Side-chain changes in a minibinder against a bacterial AraC-like DNA-binding protein

A phenylalanine on one of the target's helices is the most distinctive residue of this site, with side chains from two binder helices gathered around it. The target is a bacterial AraC-like DNA-binding protein, possibly a single domain of it, and the binder is a 76-residue helical minibinder. All structures and binding effects described here are computed predictions, not experimental observations.

Target sequence: MLKSPYEIDCIHYAREYLTKNIHTPPSLAELAKIAGINEFKLKNGFKELFDTTVFGYLSEVKLTEAKEQLLSGLAIKVISENMGYSSVQHFSTAFSKKFGISPGKVKMN

Starting binder sequence: MPTDADLRRALREGGDGVDDVLSELPLTPAEMAEFLLLHIVIFSPASTPEEKRESAREALRLLRRAMRRERRRRAQ

Computed backbone of the complex, before any changes:
């Protein structure tokens, strides 16, 4: 449970840091240090504020970025390489589970 | 250091267990990227039980490799 405006600000900062570093994400311990709070408060506060775990947020941001790249016209293989995915099949499967539509059916924006 | 039972429990239950395992078990960027994809399939209501089981087996293998690597690193 977050107890103060300061702790709430630390959690928001942690989220922003993850968003800016999706390709080289910090460990949970590193993120807590960067945000200026302990790991327990980071994990619990992230769930309280964003209704997801730190790991879950990272996953959503990466797939959302992949969707934006598809809409901009990048080929699926290029996007998999950009995101560091070793398997286009695993990417396609997870993308479909997350968004309800395959990467191949996503139209250019 | 997470135990093998901790890994299996995290993949069965999700949530806090996954964060707890990852706080003690550093993954390379490639491992993290792959684990993220597998985790989505394991916990999606759109996945069949077979898809969940297969992805969980793959995720467990990935986490076990990382665990062996971290044990070796700590022994140095």
């Amino acid at each position: 449970m977050l107890k103060s405006p300061y702790e709430i600000d630390c959690i928001h900062y942690a989220r922003e840091y993850l968003t800016k570093n999706i390709h080289t994400p910090p460990s949970l311990a590193e993120l807590a240090k960067i945000a200026g709070i302990n790991e327990f408060k980071l994990k619990n506060g992230f769930k309280e504020l964003f209704d997801t775990t730190v790991f879950g947020y990272l996953s959503e941001v990466k797939l959302t970025e992949a969707k934006e790249q598809l809409l901009s016209g990048l080929a699926i293989k290029v996007i998999s390489e950009n995101m560091g995915y070793s398997s286009v099949q695993h990417f396609s499967t997870a993308f479909s589970k997350k968004f309800g539509i395959s990467p191949g059916k996503v139209k250019m924006n | 250091m997470p135990t093998d039972a901790d890994l299996r429990r995290a993949l069965r239950e999700g949530g806090d267990g996954v964060d707890d395992v990852l706080s003690e078990l550093p993954l390379t960027p490639a491992e993290m990227a792959e684990f993220l994809l597998l985790h989505i399939v394991i916990f999606s209501p759109a996945s069949t039980p077979e898809e969940k089981r297969e992805s969980a087996r793959e995720a467990l293998r990935l986490l076990r490799r990382a665990m062996r690597r971290e044990r070796r690193r700590r022994a140095q």

The phenylalanine is target F55. In the starting design it is surrounded by binder V18 and L22 from helix 2, and M32, F35, L36 and H39 from helix 3. Further along helix 3, binder L37 rests against target Y85, H90, F91 and A94. At the edges, binder D16, D20 and E51 form salt bridges with target K47, K43 and K97, respectively. Every change is made to the binder, and each round is compared with the incumbent, the best design up to that point.

In round 1 the binder is altered by L22I, and its predicted grip on the target stays about the same. Isoleucine lies against target F55 as leucine does, although binder D19 loses touch with target K43. Either aliphatic side chain appears adequate beside the aromatic ring. The starting design remains the incumbent.

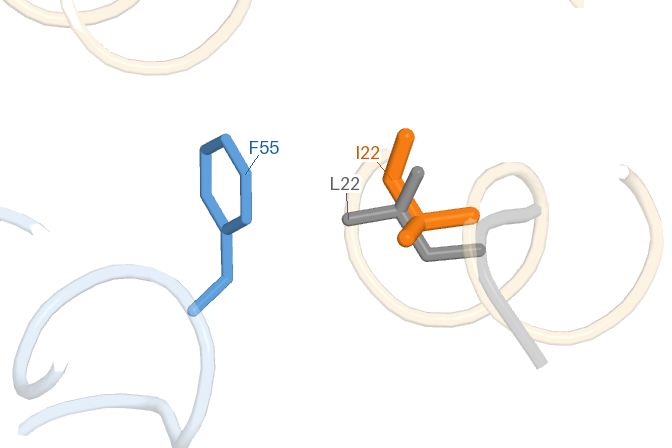
L22I beside target F55, with the old side chain in gray, the new one in orange and target residues in blue. Dashes in these pictures mark polar contacts in a single prediction; some don't hold up in repeat predictions, and the text doesn't count them.

In round 2, D19N+D20Q is predicted to hinder binding. In helix 2, D19 touches target K43 and T53 and hydrogen-bonds to the backbone of V54 and F55, whereas N19 keeps only the K43 contact. Q20 gives up the salt bridge to K43 and hardly reaches it. The lost polar interactions plausibly explain the decline, but the two changes cannot be judged separately. Neither is kept.

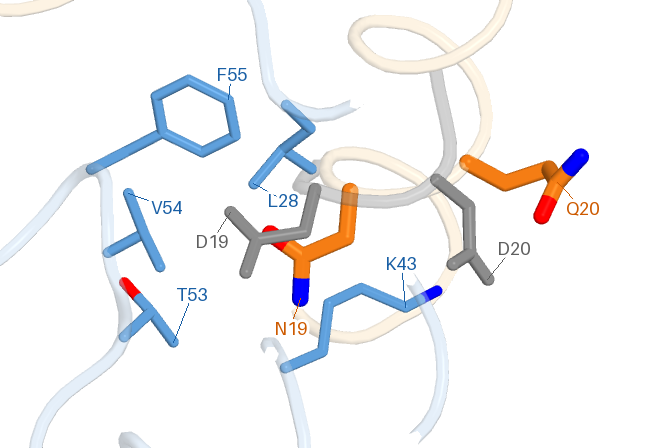
D19N+D20Q with target L28, K43, T53, V54 and F55.

Following D19E+L22I in round 3, predicted affinity increases relative to the incumbent. E19 keeps the contact with target T53 and the hydrogen bond to the F55 backbone, while losing those with K43 and V54. I22 only grazes F55, and binder L38 gains a contact with target H90. Since L22I alone is neutral, the comparison points to D19E, at least in the company of I22. The longer side chain may let the helices settle more favorably, though the contacts do not establish this. Both changes enter the incumbent.

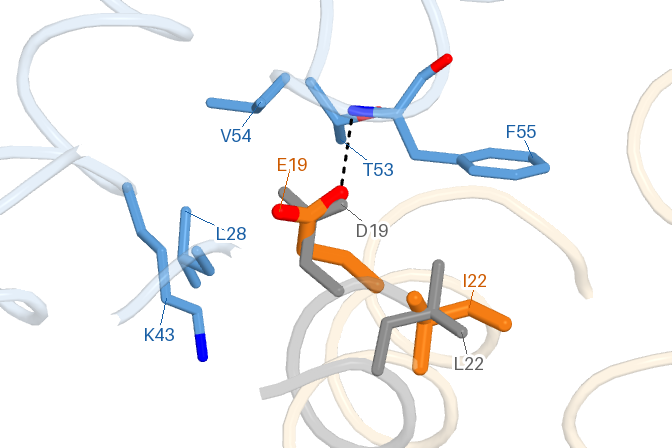
D19E+L22I with target L28, K43, T53, V54 and F55.

Round 4 introduces A46G+S47L, which greatly loosens the modelled grip. Both positions lie in the loop after helix 3, where the backbone of A46 hydrogen-bonds to target K97 and S47 lies just within reach of it. The variant cannot be placed reliably on the target, so its contacts are unknown. A more flexible glycine or a bulkier leucine could each disturb the loop. The pair is discarded.

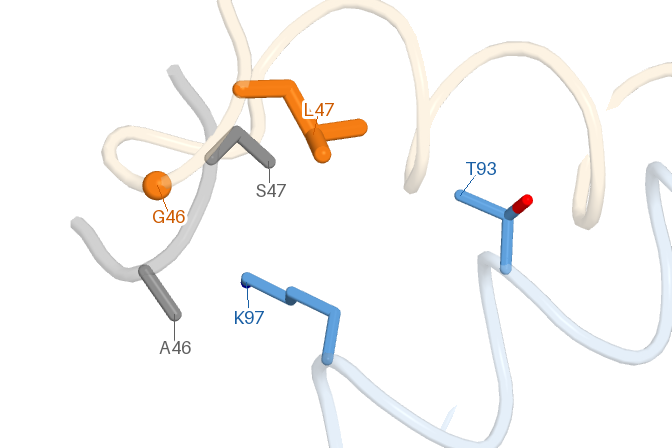
A46G+S47L near target T93 and K97.

For this binder, E34Y+L36Y in round 5 is expected to hinder binding severely. In helix 3, E34 hydrogen-bonds to target H90 and to both the side chain and backbone of S86, while Y34 retains only H90 as a partner. Y36 meets the same target residues as L36, namely F55, L58, S59 and K62. Binder L38, V41 and S44 lose their contacts with target H90, T93 and K97, respectively. Two large rings may keep the helix from seating closely, but the share due to each is unresolved. The incumbent stands.

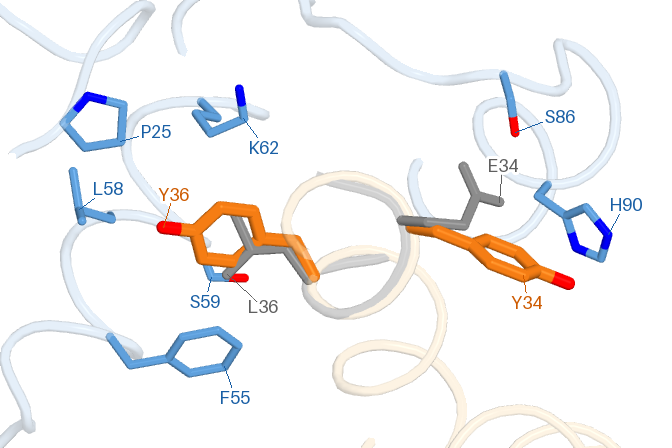
E34Y+L36Y with target P25, F55, L58, S59, K62, S86 and H90.

Computed affinity decreases following E51D in round 6. The shorter acid on helix 4 still forms a salt bridge with target K97, but binder S44 no longer touches that lysine. Charge alone therefore seems insufficient, and the extra methylene of glutamate may allow a better pairing geometry. E51 is retained.

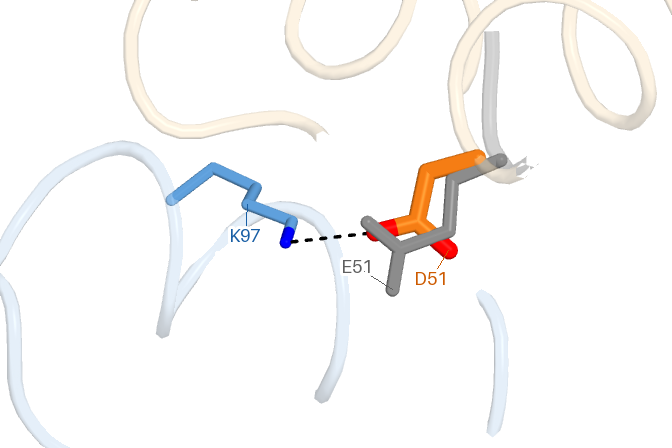
E51D beside target K97.

In round 7 the binder is altered by L37M, and its predicted grip becomes much looser. Methionine keeps the contacts of leucine with target Y85, H90, F91 and A94 and also reaches L63, so the contacts alone do not explain the loss. This largely hydrophobic pocket may suit the compact, branched end of leucine better than a long, flexible chain. The change is dropped.

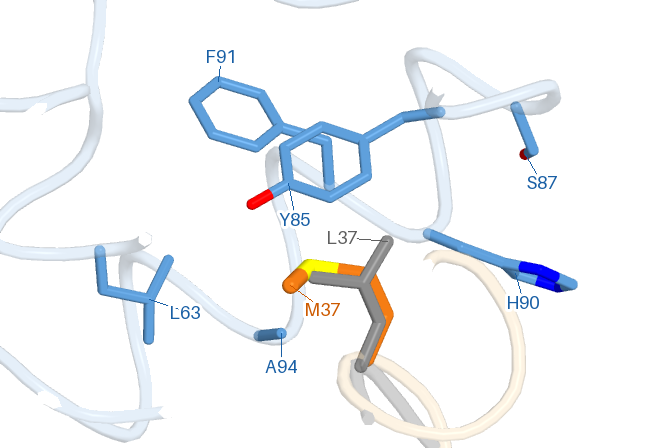
L37M among target L63, Y85, S87, H90, F91 and A94.

The round 8 pair, F35S+E51D, hinders predicted binding by a wide margin. In the incumbent, F35 lies against target F55 and E51 pairs with K97, but no dependable binding arrangement emerges for the variant. E51D alone carries a smaller penalty, which suggests that F35S adds damage of its own. Serine cannot replace an aromatic contact, and the phenylalanine may also support the binder's fold. Neither change is carried forward.

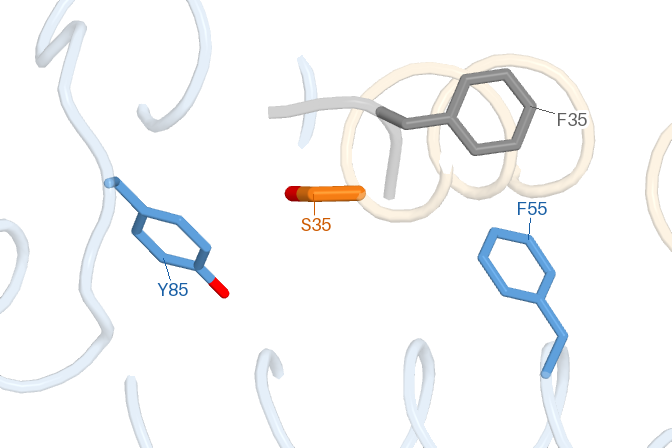
F35S near target F55 and Y85, with the variant superimposed on the incumbent's pose.

Following L37A in round 9, modelled affinity falls steeply. The position of the variant on the target is too uncertain for contacts to be assigned. A lone methyl group presumably leaves empty much of the space that leucine fills among target Y85, H90, F91 and A94. L37 stays.

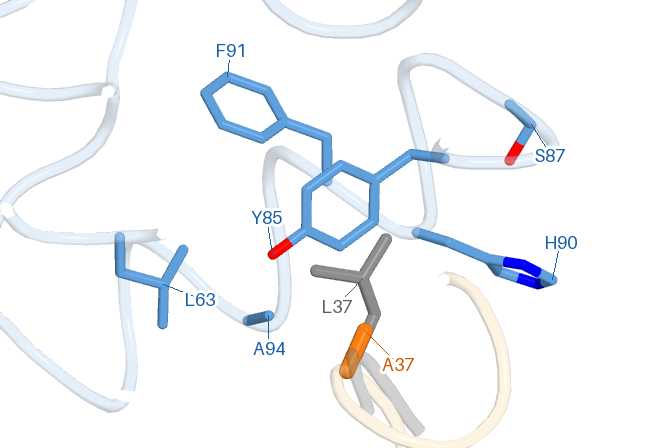
L37A among target L63, Y85, S87, H90, F91 and A94.

Round 10 alters the binder by E58R, which loosens its predicted grip. E58, on helix 4, hydrogen-bonds to target H90, whereas arginine merely rests against it. Binder E34 also loses its bond to the backbone of target S86, and binder L38 parts from H90. A carboxylate can accept a hydrogen bond from histidine and arginine cannot, which probably accounts for the preference. The incumbent is unchanged.

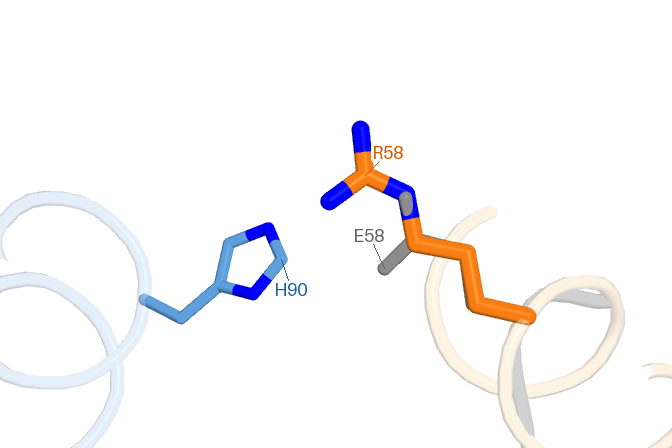
E58R beside target H90.

In round 11, L36S is predicted to help binding greatly. Leucine at this helix 3 position touches target F55, L58, S59 and K62, while serine touches only F55 and S59. Binder S44 also loses contact with target K97. The gain thus comes with less packing, and the contacts offer no direct explanation. One inference is that a large side chain crowds this partly polar spot, and a small one lets the helix sit more comfortably. That reading also fits the poor result with tyrosine, although E34Y accompanied it. L36S joins D19E+L22I in the incumbent.

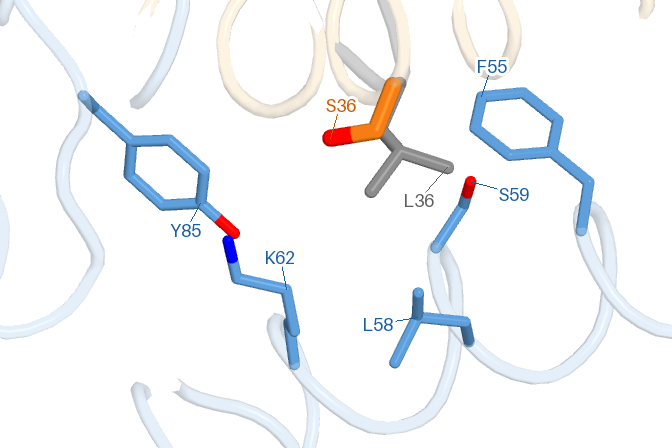
L36S with target F55, L58, S59, K62 and Y85.

Predicted affinity is roughly maintained following E19Q+A46E in round 12. In the current incumbent, E19 hydrogen-bonds to target T53 and the F55 backbone. Q19 keeps the backbone bond and lies against L28, K43 and T53. E46 preserves the bond to target K97, which uses the binder's backbone and does not require alanine. Unless the two effects cancel, length and hydrogen bonding may matter more than charge at position 19. The pair is not adopted.

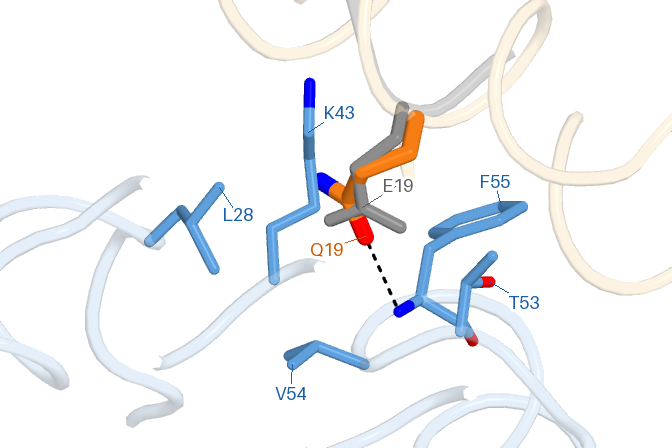
E19Q with target L28, K43, T53, V54 and F55.

In round 13 the binder is altered by E19F+M32D, and its computed grip is greatly weakened. F19 touches target L28, V54 and F55 but cannot make the side-chain hydrogen bonds of glutamate. D32 scarcely reaches F55, exchanging the hydrophobic contact of methionine for a charge near the ring. The salt bridge from binder D16 to target K47 also disappears. Either change could be responsible, and both are discarded.

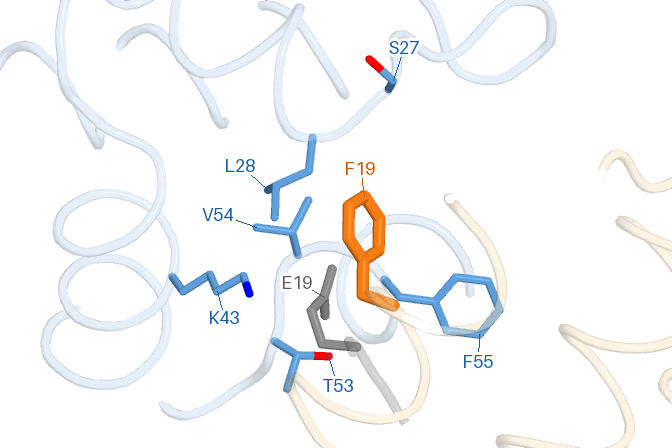
E19F with target S27, L28, K43, T53, V54 and F55.

For this binder, L37I in round 14 hinders predicted binding. Isoleucine meets the same target residues as leucine, Y85, H90, F91 and A94. Binder S44 regains target K97, but binder E34 loses its packing against target S86 and its bond to the S87 backbone. Branching closer to the main chain may shift the helix enough to disturb these neighbors. The penalty is milder than those seen with methionine or alanine, but leucine is kept.

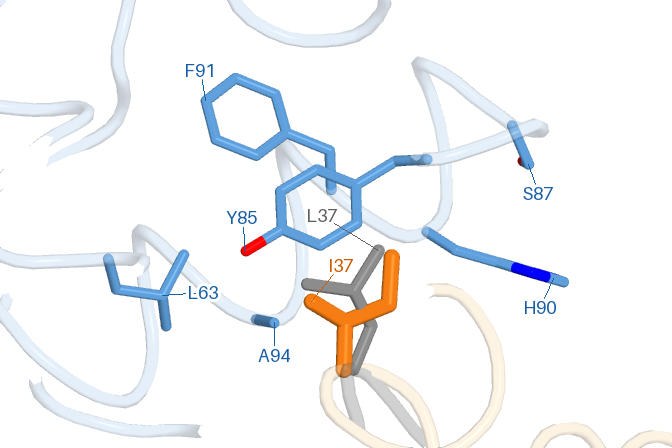
L37I among target L63, Y85, S87, H90, F91 and A94.

Following S47G in round 15, expected affinity is essentially maintained. Like serine, glycine makes only marginal contact with target K97, and binder S44 comes back against that lysine. The serine side chain appears to contribute little, although this does not show whether leucine is tolerated here. The incumbent stands.

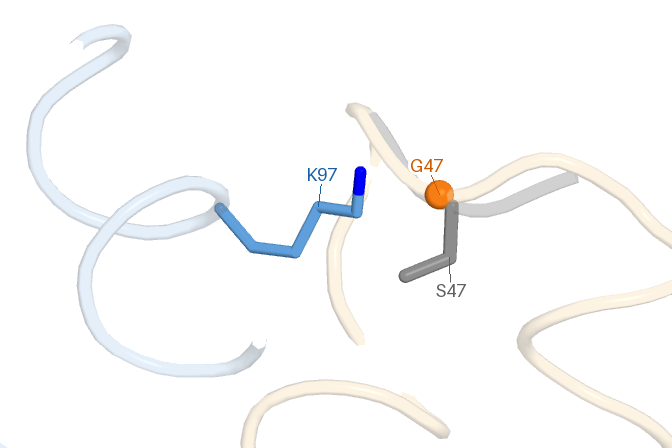
S47G near target K97.

Round 16 applies L37A to the incumbent that now carries S36, and the predicted grip loosens sharply. This time the variant can be placed, and A37 touches target Y85 and H90 but no longer reaches F91 or A94. New packing of binder E34 against target H90 and a hydrogen bond from binder S36 to target S59 do not compensate. The result supports the inference that the pocket needs filling, and the change is dropped.

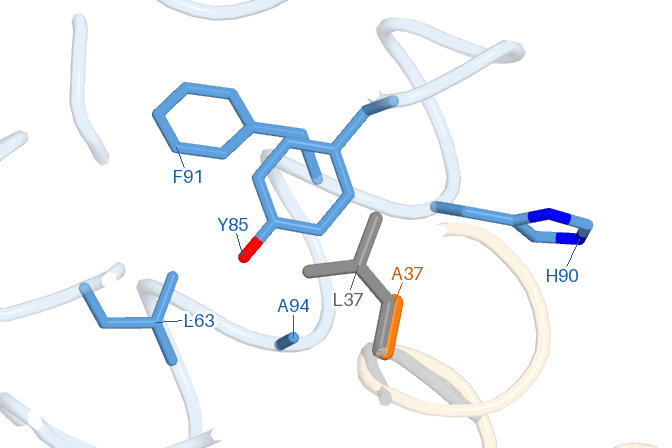
L37A among target L63, Y85, H90, F91 and A94.

The best design overall is the one from round 11, which carries D19E+L22I+L36S. It is predicted to bind far better than the starting design, and its interface is modelled with confidence.

Final binder sequence: MPTDADLRRALREGGDGVEDVISELPLTPAEMAEFSLLHIVIFSPASTPEEKRESAREALRLLRRAMRRERRRRAQ

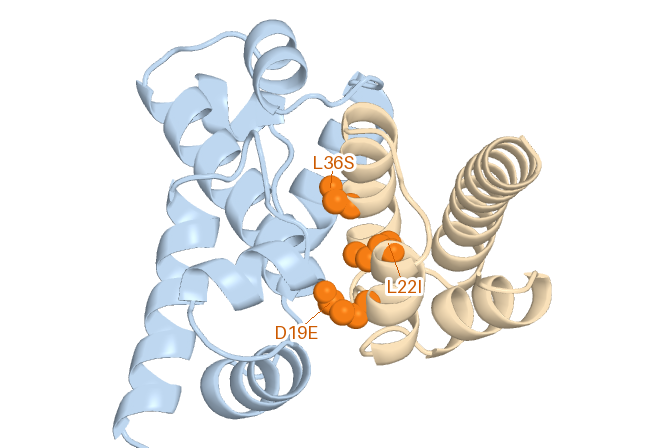
The whole final complex, with the target in pale blue, the binder in pale orange and the side chains that differ from the start as orange spheres.

The predictions favor a binder that covers target F55 with hydrophobic and aromatic side chains, here V18, I22, M32 and F35, with H39 alongside. Leucine and isoleucine both serve at binder position 22, while the variants with a small polar or acidic residue at 35 or 32 fare badly, in each case alongside a second change. The two adjacent positions on helix 3 have different needs. Position 36, facing target F55 and S59, favors a small serine over leucine. Position 37, among target Y85, H90, F91 and A94, favors leucine over shorter, longer or differently branched alternatives.

Around this core, the predictions favor a long polar side chain at binder position 19, glutamate or probably glutamine, that hydrogen-bonds to the backbone of target F55. They favor glutamate at 51 opposite target K97 and at 58 opposite H90. The best design also keeps E34 at target S86, S87 and H90, the D16 and D20 salt bridges to target K47 and K43, and the A46 backbone bond to target K97, though none of these is tested alone. The changes to avoid are shortening the acid at 51, reversing the charge at 58 and, more tentatively, placing aromatic rings at 19, 34 or 36 or combining glycine at 46 with leucine at 47.